# Editing a minibinder against a Ruminococcus Suppressor of fused-like protein

The target is a Suppressor of fused-like domain-containing protein from Ruminococcus sp., possibly a single domain of it.

Target sequence: MMTKQEQQMLERTRKVLNTQLISHTYFSNEQTKETGVDILFARDCPGNRLLTCTTLGLINYDIGFKNGDKDIRIELVGVSMIKGDLETADLIARILSTAAFGIMENHFPCGLGTVFPDILSGYLPNDDMKHIVFINPPPFWKEKFGAVQLEDFTLTWLCVQPISDAELAFLKEKGLKALLDLFVEKNINMFDLNRKSIL

Starting minibinder: MRRFASRSKEALFRRLRRVARRLIGGDDDDEPGAMSLLLAIYQRLVFDDDDDDDDDDIREFRRRLRNVRNLDEFVRVIMRFLRRNRR

The two are predicted to dock like this:
Amino acid sequence: MMTKQEQQMLERTRKVLNTQLISHTYFSNEQTKETGVDILFARDCPGNRLLTCTTLGLINYDIGFKNGDKDIRIELVGVSMIKGDLETADLIARILSTAAFGIMENHFPCGLGTVFPDILSGYLPNDDMKHIVFINPPPFWKEKFGAVQLEDFTLTWLCVQPISDAELAFLKEKGLKALLDLFVEKNINMFDLNRKSIL
Amino acid sequence: MRRFASRSKEALFRRLRRVARRLIGGDDDDEPGAMSLLLAIYQRLVFDDDDDDDDDDIREFRRRLRNVRNLDEFVRVIMRFLRRNRR
Repeated sequence: MMTKQEQQMLERTRKVLNTQLISHTYFSNEQTKETGVDILFARDCPGNRLLTCTTLGLINYDIGFKNGDKDIRIELVGVSMIKGDLETADLIARILSTAAFGIMENHFPCGLGTVFPDILSGYLPNDDMKHIVFINPPPFWKEKFGAVQLEDFTLTWLCVQPISDAELAFLKEKGLKALLDLFVEKNINMFDLNRKSIL
Repeated sequence: MRRFASRSKEALFRRLRRVARRLIGGDDDDEPGAMSLLLAIYQRLVFDDDDDDDDDDIREFRRRLRNVRNLDEFVRVIMRFLRRNRR
């Protein structure tokens, strides 16, 4: 049963993405099913051969951040290219759910510029993309994933961006601003989960 | 590393023209690449706003970008910026 706040965020997501949404529940442990998160899927969104996924359910978790007297809560969003058939289509969803379980179960702090290491390593062991960094959701859907003011907290969305070992090292040394400069300069495809490291 | 000084403004201008051509040209195979470049540019321009090196045109562009609500507005803000800074 969805909570009232989850129902609100589902409706908000439907308006932002403005397309048919498919839902699937992911569990951190499939045997116990103790911790789960819903992932919403929007195919060909924001454009041809792109997949947008969002979490639904992180809104229920206090992540320890405040803005004034209000708590900050989050949901996650990710976009990836759809390559090949349907069996590879949910990789970004698995990345989001894995990150969500880290927040839900282990209380990992999560904000702009935060890195979660080794999120992709088990899914893509032979590829360069290993970690994620959290960035602002871009305004390229029908509406913006903007902050939502609720009675007791502010909800915001964070977008996940896969990065390599070398890109993480660069980020730690030079900062996220400098890494984003390189992404622009080198014209990388940030939606390609199989992309090569720029370093 | 480079702030949006005069050289950085020219680099930004080239990248924005590239995005505009890809999106307006309508090549379906190029759409994910154009959207990726939009993402990178958006993140760079609005992620950190404490850079005093930006000139007034860049500062206004960043302000407008923060207020766009969808892709159509994003493209319009880009095109307005490109027209005002055309050489």

All structures and binding outcomes here are computed predictions, not measurements.

## Trial 1: A40S

The A40S edit left predicted binding about the same. In the binder's second helix, Ala40 lay against the target's Val184. Serine kept that contact and also reached the target's Phe183, while binder Ile41 lost touch with Val184. Being nearly as small as alanine, serine probably fit the same space. The starting design remained the parent.

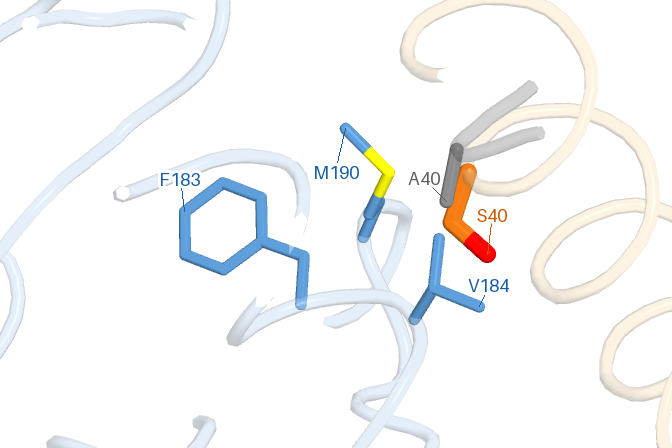
A40S beside target Phe183, Val184 and Met190, with the old side chain in gray, the new one in orange and target residues in blue. These views use one predicted model apiece and draw its polar contacts as dashes; the discussion ignores those that don't recur across predictions.

## Trial 2: M1K

With M1K, computed binding hardly moved, and the edit was not kept. Neither methionine nor lysine at the binder's N-terminus held a lasting contact with the target. Binder Asp29 and Pro32 made new contacts with the target's Arg49, to no evident benefit.

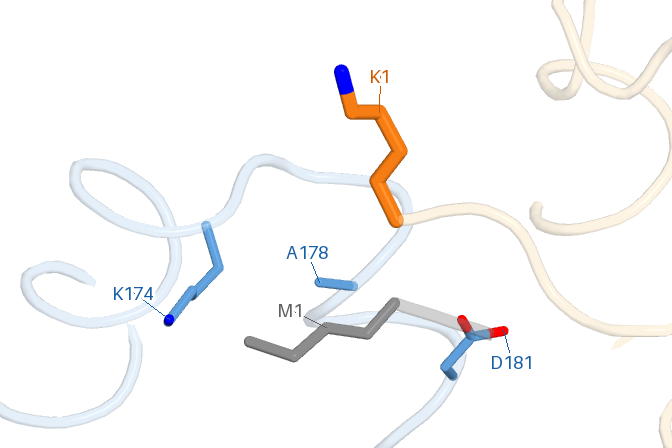
M1K, shown with target Lys174, Ala178 and Asp181.

## Trial 3: E31R

E31R ranked level with the parent. Glu31, early in the second helix, had rested on the target's Gly47 and hydrogen-bonded to the backbone of Asn48. Arginine reversed the charge and gave up both interactions, which suggests they contributed little. The parent stayed as it was.

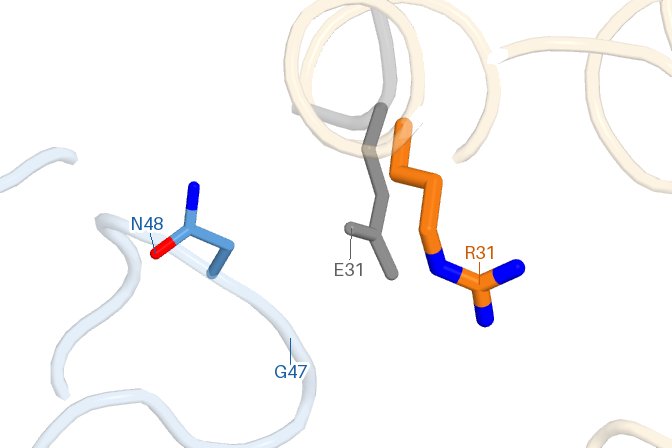
E31R near target Gly47 and Asn48.

## Trial 4: S36E

Predicted binding was far weaker with S36E, and the edit was rejected. Ser36, in the second helix, had hydrogen-bonded to the backbone of the target's Ile188 and Met190 while nestling against Asn189 and Phe191. The variant could not be placed reliably on the target, so its contacts are unknown. A small hydroxyl can approach a loop's backbone closely, whereas the longer, charged glutamate probably had no room.

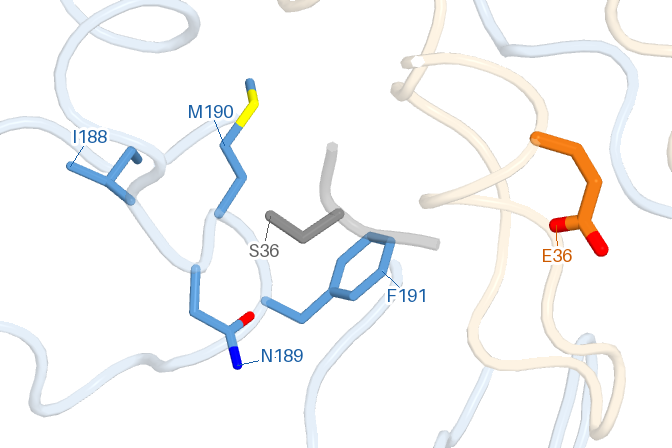
The S36E variant overlaid on the parent's pose, with target Ile188, Asn189, Met190 and Phe191.

## Trial 5: F74I

F74I made no appreciable difference to the ranking and was set aside. Phe74, in the fourth helix, had leaned on the target's Pro139. Isoleucine touched both Pro139 and Phe140, and binder Asn70 gained a backbone hydrogen bond to Pro139. A branched hydrocarbon apparently served as well as a ring on this nonpolar loop.

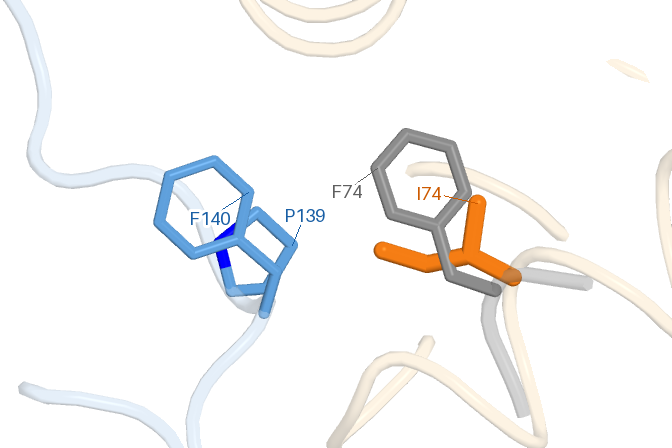
F74I next to target Pro139 and Phe140.

## Trial 6: Y42M

After Y42M, the predicted stability of the complex was essentially unchanged. Tyr42, in the second helix, had covered the target's Pro138 and Pro139, while methionine reached only Pro139. Binder Met35 and Phe74 also lost contact with target Pro46 and Pro139, respectively. A flexible nonpolar chain seemed an adequate substitute, but the parent kept its tyrosine.

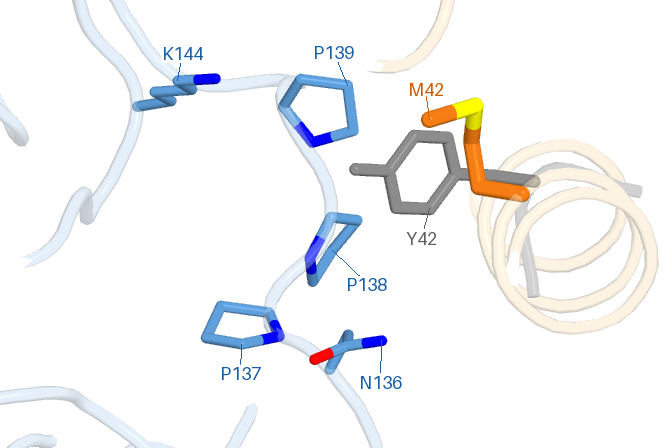
Y42M with target Asn136, Pro137, Pro138, Pro139 and Lys144.

## Trial 7: P32V

P32V ranked neither better nor worse, so it was not adopted. Near the start of the second helix, proline and valine both sat against the target's Leu50 and Met81, plausibly because either offers a compact nonpolar surface. Elsewhere, binder Phe47 reached target Leu112, and binder Glu31 lost its hydrogen bond to target Asn48.

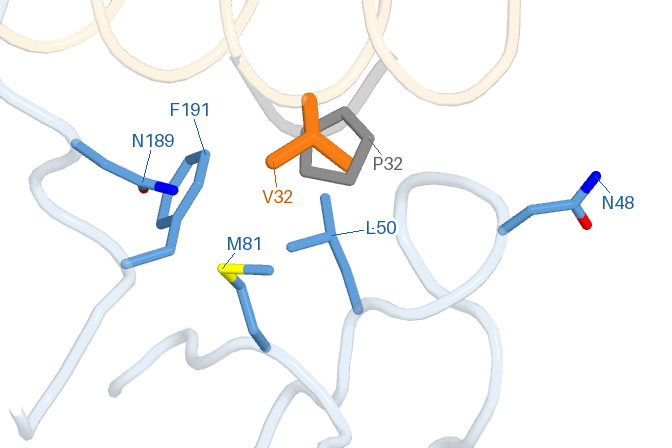
P32V among target Asn48, Leu50, Met81, Asn189 and Phe191.

## Trial 8: L71Y

Computed binding went up sharply with L71Y, and this variant became the parent. Leu71, in the fourth helix, had touched the target's Phe140 and made a backbone-to-backbone hydrogen bond with Pro139. Tyrosine kept the Phe140 contact, with a backbone bond now to Trp141. Binder Leu12 also came into contact with target Val184. The broad aromatic ring may have fit Phe140 better and helped seat the binder along this loop.

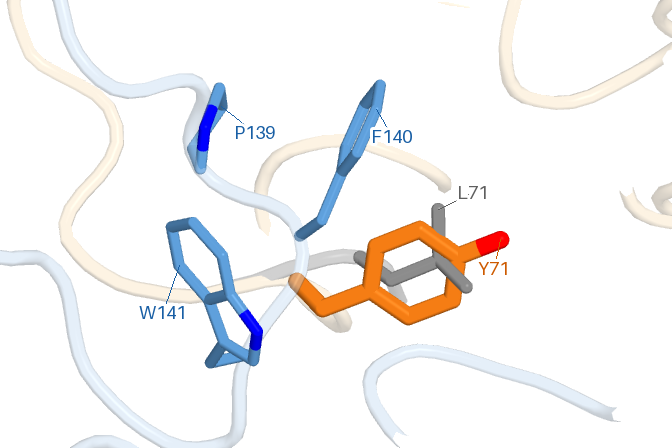
L71Y alongside target Pro139, Phe140 and Trp141.

## Trial 9: Y42Q

Y42Q ranked far worse than the new parent and was discarded. Like methionine earlier, glutamine kept the target's Pro139 and lost Pro138, so that loss alone is an unlikely explanation. Its polar amide may simply be a poor cover for proline rings, though the two edits were made on different parents. Binder Met35 also left target Phe191, binder Gln43 stopped packing against target Asn136, and a salt bridge from binder Asp51 to target Lys177 disappeared.

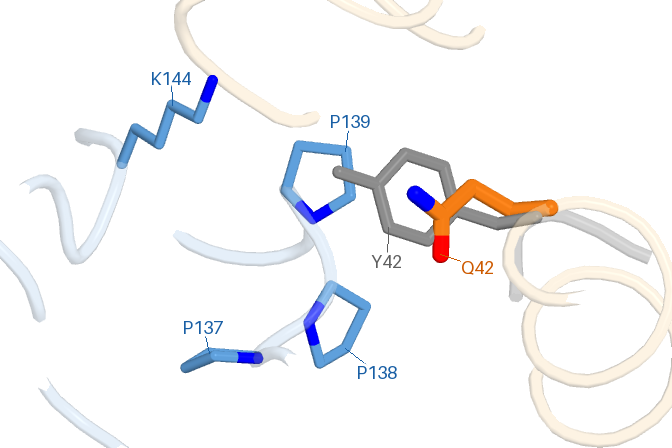
Y42Q near target Pro137, Pro138, Pro139 and Lys144.

## Trial 10: A40G

The A40G edit was predicted to destabilize the complex, so alanine stayed. In this parent, Ala40 only grazed the target's Phe183, Val184 and Met190, and glycine brushed just the last two. Glycine removes a little packing surface and makes a helix more flexible. Either could explain why it fared worse when serine had been tolerated in the starting design.

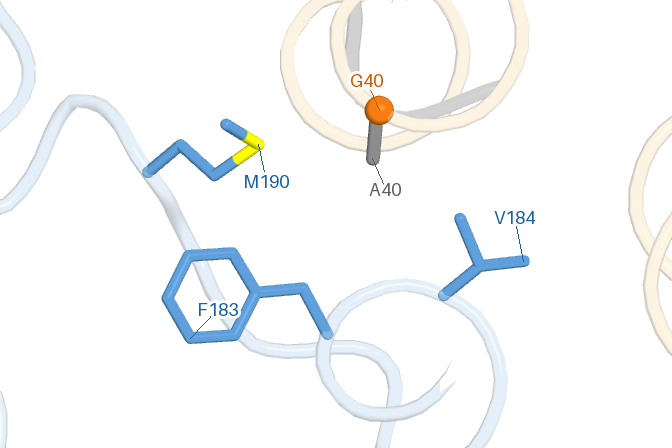
A40G facing target Phe183, Val184 and Met190.

## Trial 11: L37F

L37F made predicted binding much weaker and was dropped. Leu37, in the second helix, had packed against the target's Val184, and phenylalanine did too. However, binder Leu12 lost its contact with that valine, while binder Arg15 gained one with target Glu185. The larger ring may have crowded the spot where the binder's first two helices meet the target.

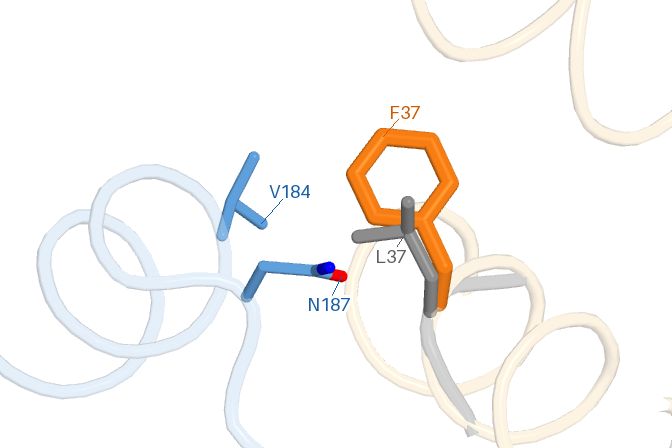
L37F beside target Val184 and Asn187.

## Trial 12: Y71E

Computed binding fell steeply with Y71E, so the parent kept Tyr71. Glutamate still touched the target's Phe140 and made backbone hydrogen bonds to both Pro139 and Trp141, although binder Asp51 lost its salt bridge to target Lys177. Backbone bonds were evidently not enough. Together with leucine's result, this suggests that the position favors a large, uncharged surface against Phe140.

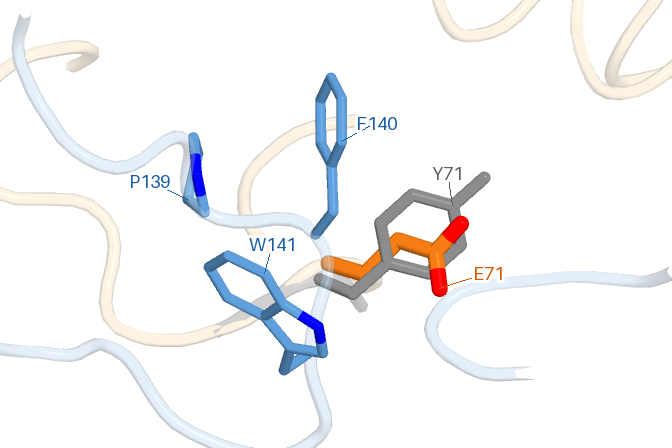
Y71E with target Pro139, Phe140 and Trp141.

## Trial 13: L12D

L12D was predicted to destabilize the complex severely and was not retained. Leu12, in the first helix, had rested on the target's Val184, whereas aspartate found no stable partner. Binder Arg44 also lost target Leu180, and the bridge from binder Asp51 to target Lys177 broke. A short, charged side chain probably could not replace leucine's hydrophobic packing, and the nearby acidic residues of the target may have repelled it.

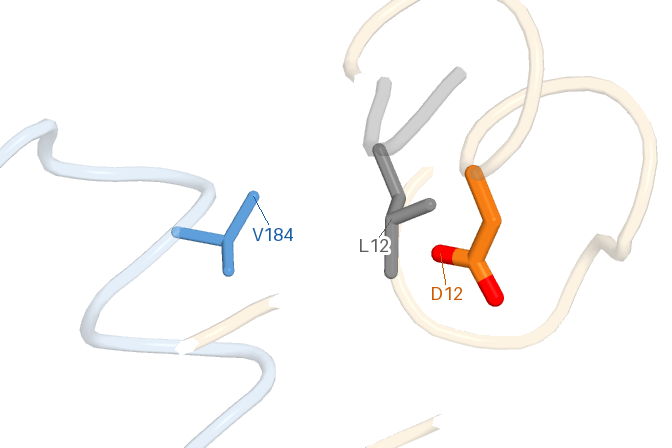
L12D near target Val184.

## Trial 14: I41V

Despite removing only one carbon, I41V ranked far worse, and the parent was unchanged. Both residues touched the target's Val184 from the second helix. With valine, though, binder Leu12 lost Val184, and binder Arg15 traded its hydrogen bonds to the backbone of Val184 and Glu185 for a salt bridge with target Asp181. Binder Leu39 gained target Ile135. The shorter side chain may have let the first helix slip.

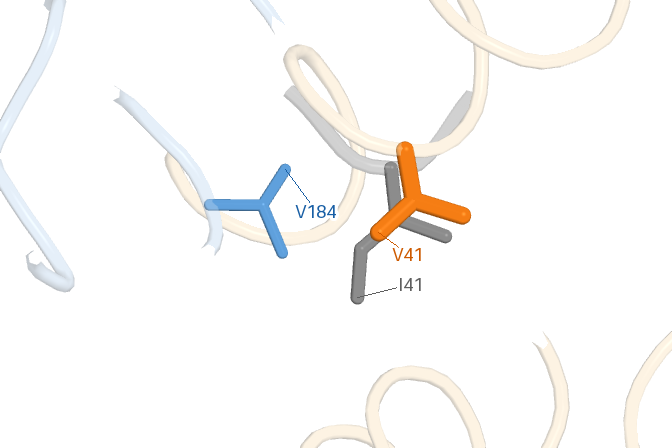
I41V against target Val184.

## Trial 15: L37W

Predicted binding was far weaker with L37W, which was also discarded. Tryptophan touched the target's Asn187 instead of Val184, and the salt bridge between binder Asp51 and target Lys177 was lost. As with phenylalanine, an aromatic ring seemed too bulky for the space that leucine filled.

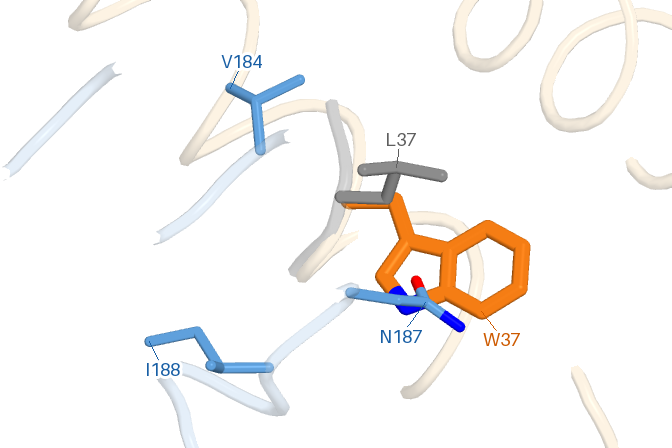
L37W with target Val184, Asn187 and Ile188.

## Trial 16: I41Y

I41Y sent computed binding down a long way, so isoleucine stayed. Tyrosine still reached the target's Val184, but binder Leu37 no longer did. Binder Arg15 lost its hydrogen bond to target Glu185, and binder Arg44 lost target Leu180. With both a smaller and a larger residue faring badly, this position appeared to need a close fit.

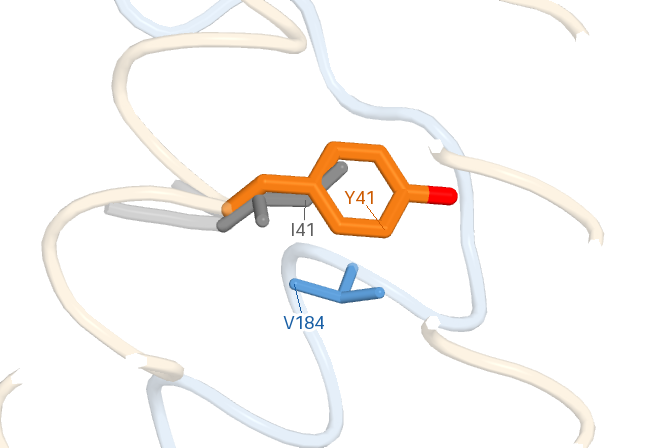
I41Y next to target Val184.

## Trial 17: A11I

With A11I, the design ranked better, and the edit was kept. Ala11, in the first helix, had made no persistent contact with the target, while isoleucine reached its Glu185. The longer side chain probably lay along the nonpolar stem of that glutamate, extending the packing around Val184.

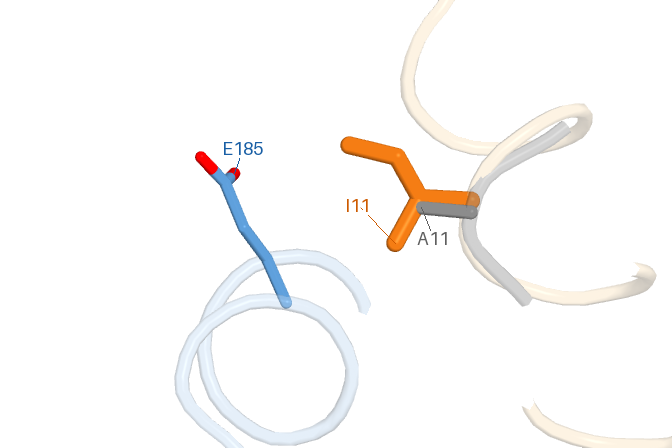
A11I beside target Glu185.

## The final design

The best design carried L71Y and A11I. It ranked far better than the start, with a confidently predicted interface.

Final sequence: MRRFASRSKEILFRRLRRVARRLIGGDDDDEPGAMSLLLAIYQRLVFDDDDDDDDDDIREFRRRLRNVRNYDEFVRVIMRFLRRNRR

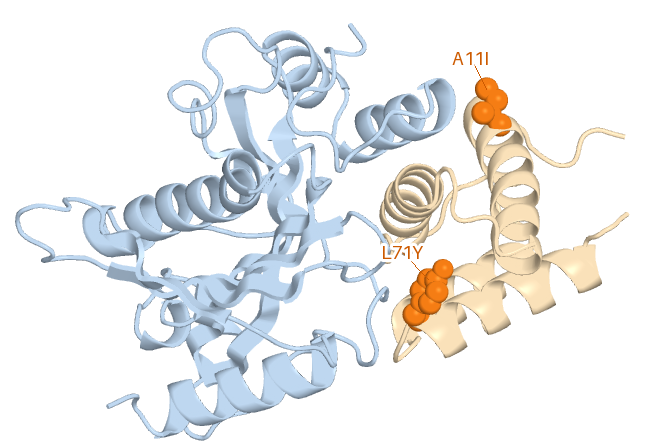
The whole final complex, with the target in pale blue, the binder in pale orange and the side chains that differ from the start as orange spheres.

## What this target wants from a binder

The predictions favor closely fitted hydrophobic side chains around the target's Val184: leucine at binder positions 12 and 37 and isoleucine at 41, with Ile11 extending the patch to target Glu185. Binder Arg15 hydrogen-bonds to the target backbone beside them. Avoid aspartate at 12, aromatic rings at 37 or 41, and shortening 41 to valine.

Along the target's loop from Pro138 to Trp141, the predictions favor largely nonpolar surfaces. At binder position 71, tyrosine beat both leucine and glutamate. Position 42 accepted tyrosine or methionine but not glutamine, and 74 accepted phenylalanine or isoleucine.

Binder Ser36 is best kept small and able to hydrogen-bond to the target's backbone at Ile188 and Met190, where glutamate was highly unfavorable. Position 40 suited alanine or serine better than glycine. Binder Met35, Leu39, Gln43, Arg44 and Phe47 also lined the modelled interface, and Asp49 and Asp51 paired with target Lys177, but none of these was edited, so their importance is untested. Binder positions 1, 31 and 32 each tolerated the one edit tried, with no predicted gain.